Side chains at the interface of a minibinder and a cupredoxin-like protein

The target is an EfeO-type cupredoxin-like domain-containing protein from the Sinorhizobium/Ensifer group. Its site spans strands and loops, mixing hydrophobic side chains with polar and charged ones. Every structure and outcome described here comes from computational prediction, not measurement.

Target sequence: MRAVILLTMVGTVSASVCHAGERRIGMAGMAYSPSMIEAKVGDMLVFVNDDTQAHNVLIATVGFSTDLGKQDPGSQTTLTVRKSGRFDVECVIHEGMHARVVVRP

Starting binder, a helical design of 94 residues: DENEVVSFEQLRDLVAEFERLIKASKKVSRALKALLPALKSYVEARAAGGDDPDIERYFADPAFIARLVATSSEGIAEVLRRIHNYFANKARQQ

Predicted structure:
């Protein structure tokens, strides 16, 4: 008789599974890091503010347009890329903060 | 006047003025430059009977406009506030 040992488990947080296909973009020093990102449709972009100042994640590119808003220090926001193409990310607070994202099918 | 009702015809004129101000200025943020083609595309879509819910949502958000205006020249800021009024009024009609 094979008992179903579903009891088990360990505290392995599923956070690592939730992060599969994740692309981390840091915001620090008035810059996105990396500032050139390659992704696939379905990937999740995670913008993390590692700085002591607020930053912003605006995408104004036609076809991808959205504002993910202001990111206070220590906060993060996510974007799941749903179609292929290319778009730019801008901070409306700080001139010169720019990243480019290329999304493959 | 934050209660100003801005018509679509006025929006079209405001986007043309926005373009003129951006092209006349030597120092314009990348964010403002990136928003110009988005707004022009929106005007074209609305003239053809469509819309763009994402642009409508974030341009209607007063926090978004406040962030833009804080780093804009006074002339650009005034145009942006009036563009915001179009989208804010449209959002209230829903």
């Amino acid at each position: 008789m094979r008992a179903v040992i579903l009891l088990t488990m360990v505290g392995t947080v599923s956070a690592s599974v939730c992060h599969a296909g994740e692309r981390r973009i840091g915001m620090a020093g008035m810059a996105y890091s990396p500032s050139m990102i390659e992704a696939k449709v379905g990937d999740m972009l995670v913008f993390v503010n590692d700085d002591t100042q607020a930053h912003n994640v605006l995408i104004a590119t036609v076809g991808f347009s959205t504002d993910l808003g202001k990111q206070d220090p220590g906060s993060q926001t996510t974007l799941t890329v749903r179609k292929s193409g290319r778009f730019d990310v801008e901070c409306v607070i700080h001139e010169g903060m720019h990243a480019r994202v290329v999304v493959r099918p | 006047d934050e209660n100003e009702v801005v018509s679509f015809e006025q929006l079209r004129d405001l986007v043309a003025e926005f373009e003129r101000l951006i092209k006349a200025s030597k120092k314009v943020s990348r964010a403002l430059k990136a928003l110009l083609p988005a707004l022009k595309s929106y005007v074209e879509a609305r003239a053809a009977g469509g819309d763009d819910p994402d642009i409508e949502r974030y341009f209607a958000d007063p926090a978004f406009i406040a962030r833009l205006v804080a780093t804009s020249s006074e002339g650009i800021a005034e145009v942006l506030r009036r563009i915001h009024n179009y989208f804010a009024n449209k959002a209230r009609q829903q």

The target's site includes hydrophobic Leu58, Ala60, Val62 and Val92, polar Ser65 and Thr66, and acidic Asp67 and Glu90. Each candidate carries a mutation in the binder and is compared with the baseline, the best design so far.

What happens with Ala31Trp, in helix 2?

Result: The calculation strongly disfavors it. The binder's Ala31 rests against target Val92, whereas the tryptophan variant has no reliable placement on the target. A space suited to a methyl group probably cannot hold an indole ring.

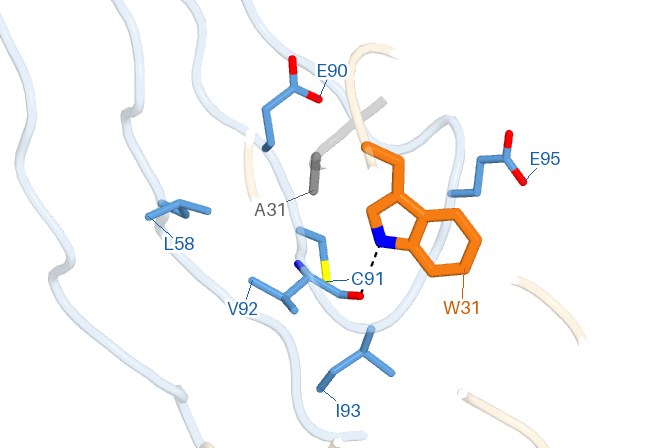
Ala31Trp near target Leu58, Glu90 and Val92, with the old side chain gray, the new one orange and target residues blue. These views use one predicted model apiece and draw its polar contacts as dashes; the text follows the consensus of the predictions, so the two can differ.

How does Ser41Ile, further along helix 2, fare?

Result: It is predicted to destabilize the complex greatly. The binder's Ser41 touches target Val62. Isoleucine might seem a natural partner for valine, but no convincing complex emerges, perhaps because the branched side chain is too bulky here.

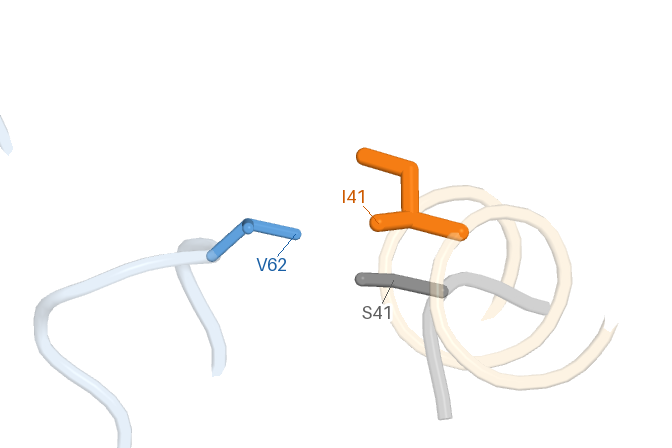
Ser41Ile beside target Val62.

What does Arg67Lys do in helix 4?

Result: This candidate is far inferior by the score. The binder's Arg67 forms a salt bridge with target Asp67, hydrogen-bonds to Asn56 and lies against Gly69 and Lys70. Lysine keeps the charge, yet the docking becomes uncertain, suggesting that arginine's reach and flat guanidinium group matter.

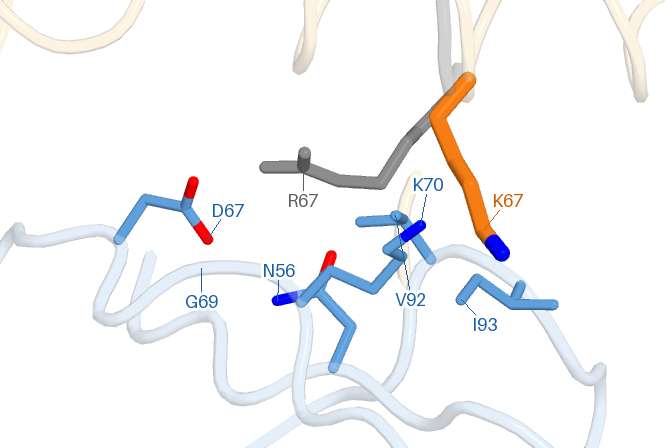
Arg67Lys laid onto the baseline pose, with target Asn56, Asp67, Gly69 and Lys70.

And Arg67Leu, at the same position?

Result: The mutation is predicted to be highly deleterious. Leucine can supply neither the salt bridge to target Asp67 nor the hydrogen bond to Asn56, which may be why the model cannot settle on a bound arrangement.

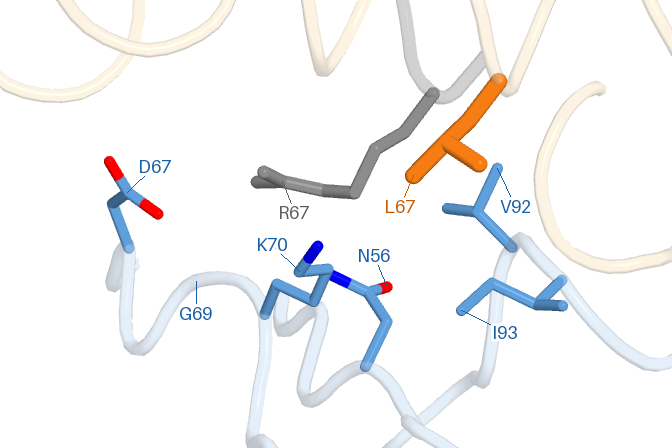
Arg67Leu near target Asn56, Asp67, Gly69 and Lys70.

What follows from Phe64Tyr, also in helix 4?

Result: It is heavily disfavored by the calculation. The binder's Phe64 sits against target Leu58 and Asp67, and with tyrosine the interface is no longer dependably predicted. The added hydroxyl may crowd this spot or be buried without a suitable partner.

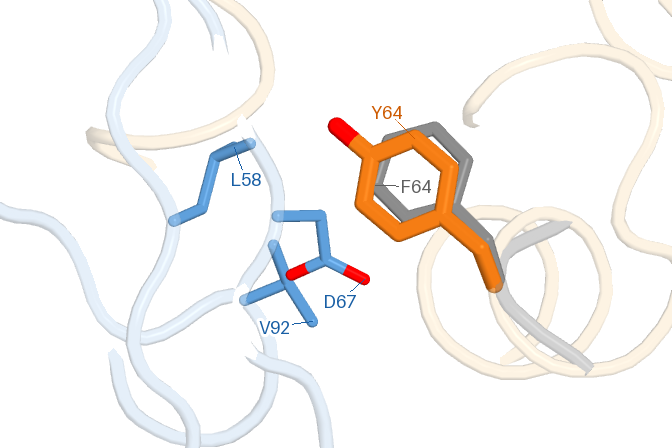
Phe64Tyr laid onto the baseline pose, with target Leu58, Asp67 and Val92.

What about the opposite exchange, Tyr58Phe, in helix 3?

Result: It is predicted to be roughly neutral, and the baseline stays. The binder's Tyr58 lies across target Leu58, Ser65, Thr66 and Asp67 and hydrogen-bonds to Ser65. Phenylalanine keeps the packing without that bond, while binder Arg67 loses touch with target Lys70. Neither lost interaction appears to contribute much.

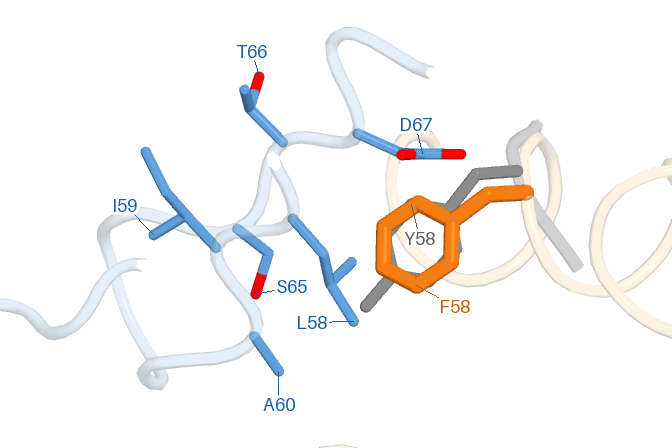
Tyr58Phe with target Leu58, Ser65, Thr66 and Asp67.

How does Phe64His compare with the baseline?

Result: By the score, it is much inferior. A smaller, more polar ring replaces the phenyl group that meets target Leu58 and Asp67, and the binder's position becomes unclear. Histidine probably covers the leucine less well.

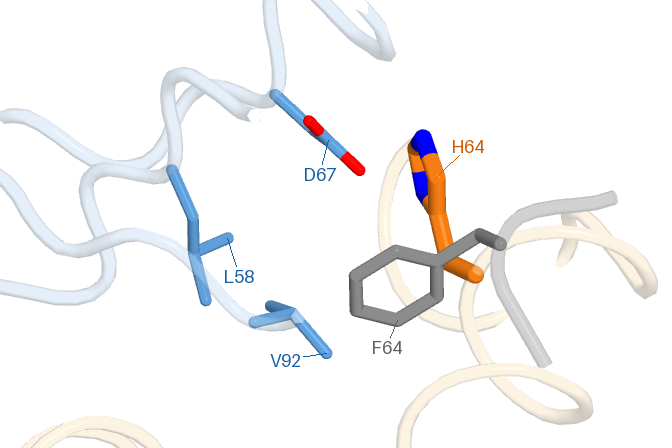
Phe64His with target Leu58, Asp67 and Val92.

What is the effect of Ala34Leu, in helix 2?

Result: A large destabilization of the complex is predicted. The binder's Ala34 only grazes target Ala60 and Glu90, and leucine yields no trustworthy docking. Light contact need not mean spare room, and the helix may lie too close for a larger residue.

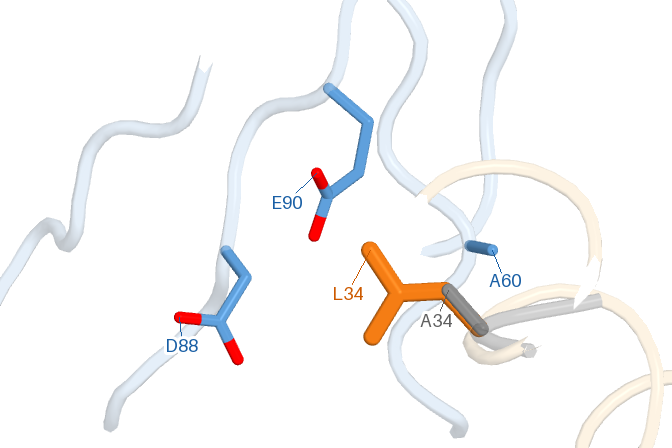
Ala34Leu laid onto the baseline pose, with target Ala60, Asp88 and Glu90.

Where does Arg67Tyr rank?

Result: The calculation disfavors it by a wide margin. Tyrosine is large and can hydrogen-bond, but it cannot reproduce arginine's salt bridge with target Asp67, and the complex is left unresolved. Together with lysine and leucine, this suggests a need for both arginine's charge and its shape.

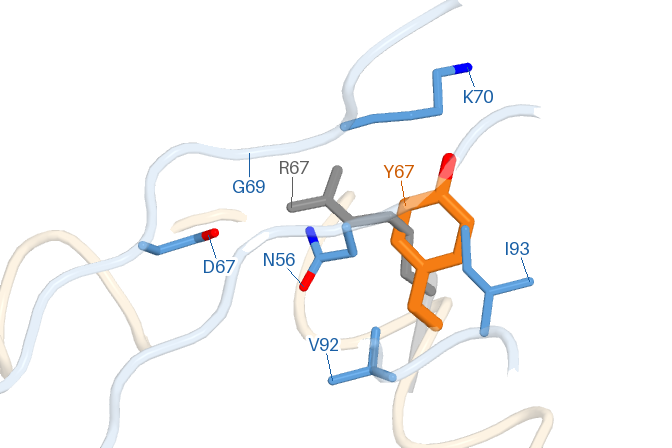
Arg67Tyr near target Asn56, Asp67, Gly69 and Lys70.

What comes of Leu32Ala, in helix 2?

Result: It is predicted to be severely deleterious. The binder's Leu32 has no consistent contact with the target, so contacts do not explain why the variant lacks a reliable binding mode. The leucine may support the binder's own fold.

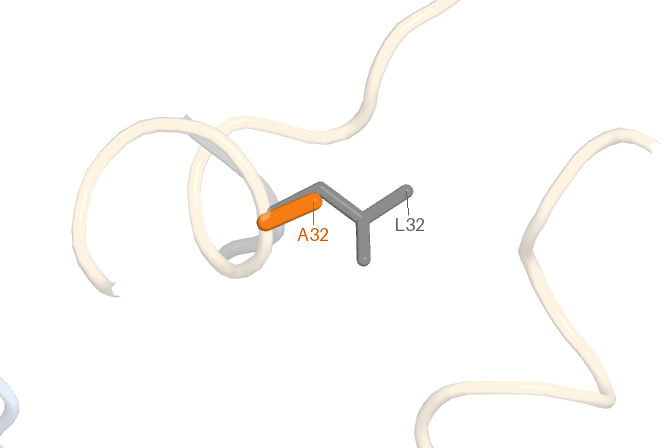
Leu32Ala, with no target residue close enough to be drawn.

How does Ala34Asn turn out?

Result: The score marks it as far inferior. Where alanine lightly touches target Ala60 and Glu90, asparagine leaves the binder without a well-defined place on the target. A polar replacement thus fares like hydrophobic leucine, pointing to size as the likely shared problem.

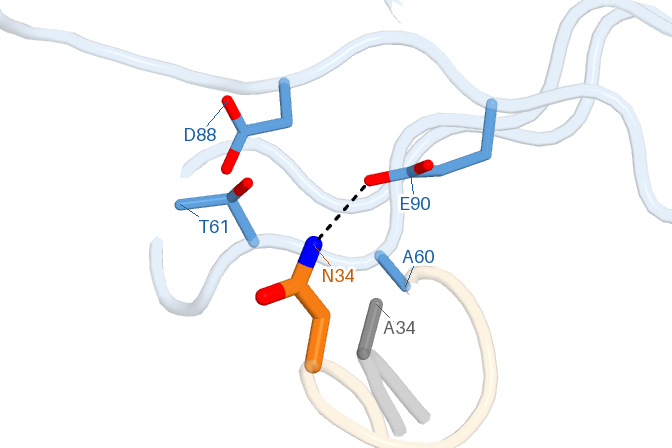
Ala34Asn with target Ala60, Thr61, Asp88 and Glu90.

What happens with Asp54Glu, in helix 3?

Result: The calculation strongly favors it, and this candidate becomes the baseline. The binder's Asp54 only brushes target Ser65, whereas Glu54 hydrogen-bonds to target Thr66. Binder Arg57 also gains hydrogen bonds, to target Thr66 and the backbone of Asp67. The charge is unchanged, so the extra methylene probably supplies the reach that lets this helix engage the target strand.

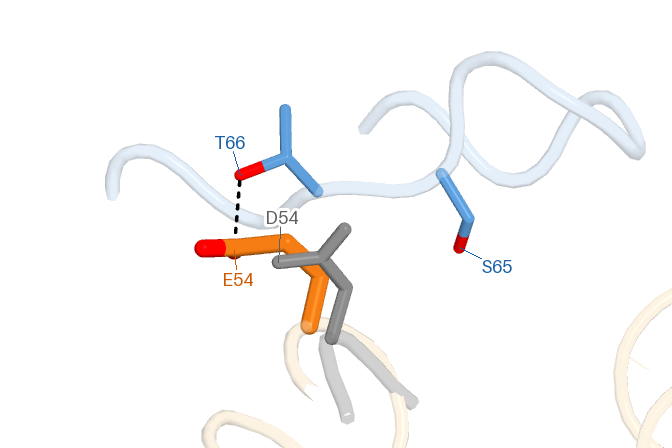
Asp54Glu beside target Ser65 and Thr66.

With Glu54 carried forward, what does Arg30Gly do in helix 2?

Result: It is predicted to destabilize the complex sharply. The binder's Arg30 lies against target Glu90 and His98, forming a salt bridge with the first and a hydrogen bond with the second, plus a backbone hydrogen bond with Glu95. The glycine variant cannot be placed with confidence, probably because it loses the side-chain interactions and may also loosen the helix.

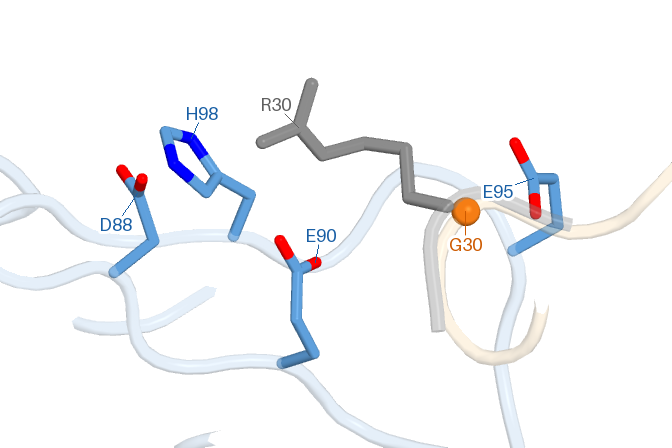
Arg30Gly laid onto the baseline pose, with target Glu90, Glu95 and His98.

How does Ala34Leu fare on the baseline containing Glu54?

Result: Once more, it is heavily disfavored by the calculation. The binder's Ala34 now skims only target Ala60, and leucine again leaves the docking in doubt. The hydrogen bonds gained on helix 3 apparently do not offset the likely crowding here.

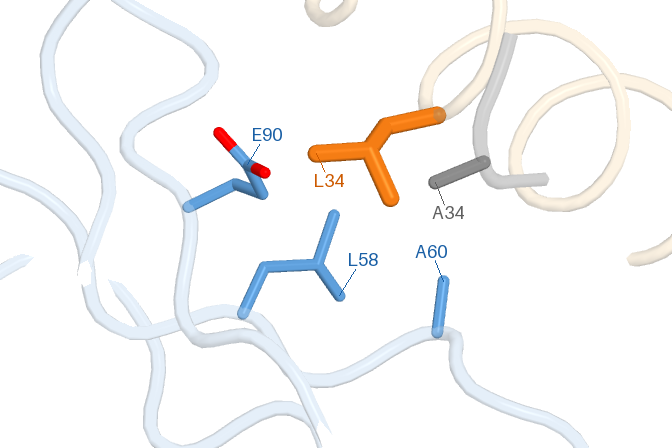
Ala34Leu with target Leu58, Ala60 and Glu90.

What follows from Tyr58Met, in helix 3?

Result: It is predicted to be beneficial and joins Asp54Glu in the baseline. Methionine retains tyrosine's packing against target Ser65, Thr66 and Asp67, but gives up the contact with target Leu58 and the hydrogen bond to Ser65. Binder Arg67 no longer touches target Lys70, and binder Asp61 comes near the like-charged target Asp67. These contacts do not explain the gain, though a flexible side chain may fit the surface more easily than either aromatic ring.

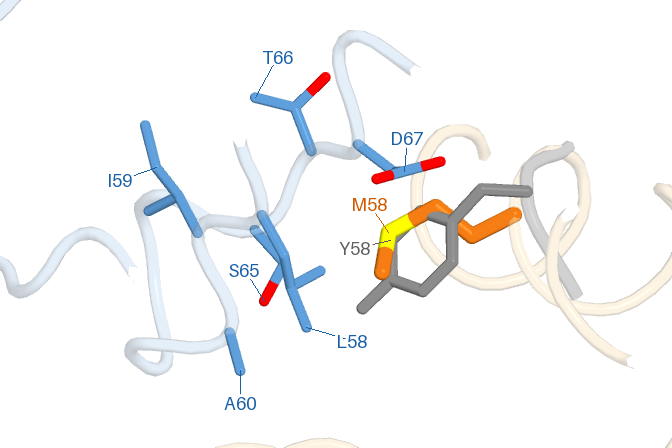
Tyr58Met with target Leu58, Ser65, Thr66 and Asp67.

Where does Ser41Glu, in helix 2, rank?

Result: This candidate is greatly inferior by the score. Glutamate touches target Val62 just as serine does, so the contacts alone offer no explanation. A charge beside valine may be costly, and the isoleucine outcome suggests that extra bulk is unwelcome too.

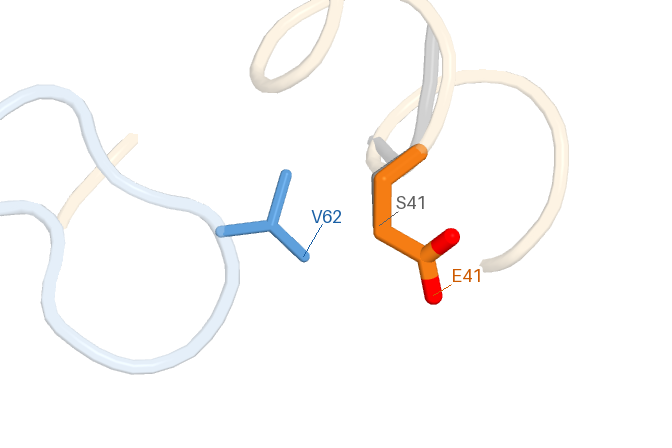
Ser41Glu beside target Val62.

What is the effect of Leu68Pro, in helix 4?

Result: A strongly deleterious effect is predicted. The binder's Leu68 meets target Val92, while proline gives no dependable bound structure. Proline lacks the backbone NH that a helix uses for hydrogen bonding, so it probably distorts helix 4 as well as removing a hydrophobic contact.

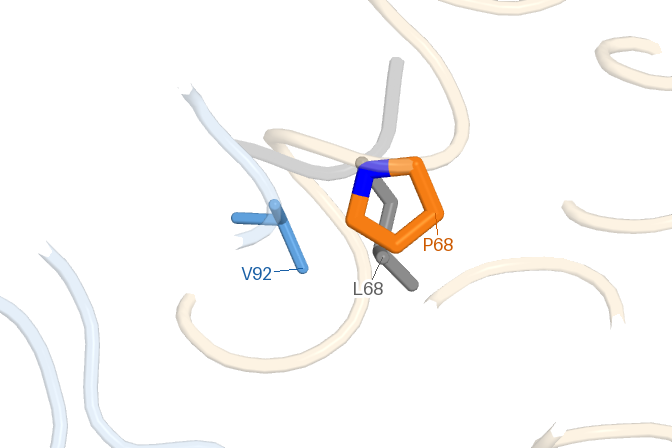
Leu68Pro near target Val92.

How does Phe64Ile compare with the baseline?

Result: The calculation disfavors it strongly. Replacing the ring that rests on target Leu58 and Asp67 makes the binder's placement uncertain. Isoleucine is hydrophobic but branched, whereas tyrosine and histidine are flat but more polar, so this position seems to need a side chain both flat and nonpolar.

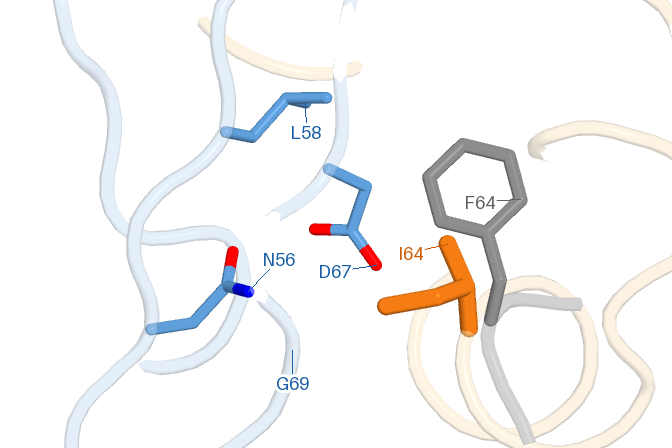
Phe64Ile laid onto the baseline pose, with target Asn56, Leu58, Asp67 and Gly69.

The best design in the series carries Asp54Glu + Tyr58Met. It is far superior to the start by the score, and its interface is confidently predicted.

Final binder: DENEVVSFEQLRDLVAEFERLIKASKKVSRALKALLPALKSYVEARAAGGDDPEIERMFADPAFIARLVATSSEGIAEVLRRIHNYFANKARQQ

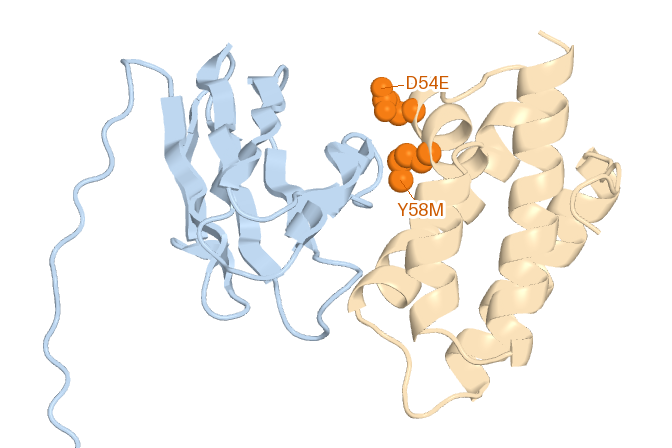
The whole final complex, with the target pale blue, the binder pale orange and the side chains of Asp54Glu + Tyr58Met as orange spheres.

The predictions favor a binder that pairs arginines with the target's acidic residues, Arg30 with target Glu90 and Arg67 with target Asp67. They also favor nonpolar cover for the hydrophobic patch, with binder Phe64 on target Leu58 and binder Leu68 on target Val92. Binder Leu35, which is never varied, adds contacts with target Leu58 and Ala60. On helix 3, they prefer glutamate at 54, long enough to reach target Thr66 alongside binder Arg57, and methionine at 58, where neither a ring nor a hydroxyl appears necessary.

On helix 2, the predictions favor keeping binder Ala31, Ala34 and Ser41 small, and retaining Leu32 despite its lack of steady target contact. They weigh against added bulk at those small positions, substitutes for Arg30, Arg67 or Phe64, even conservative ones such as Arg67Lys and Phe64Tyr, and proline at 68.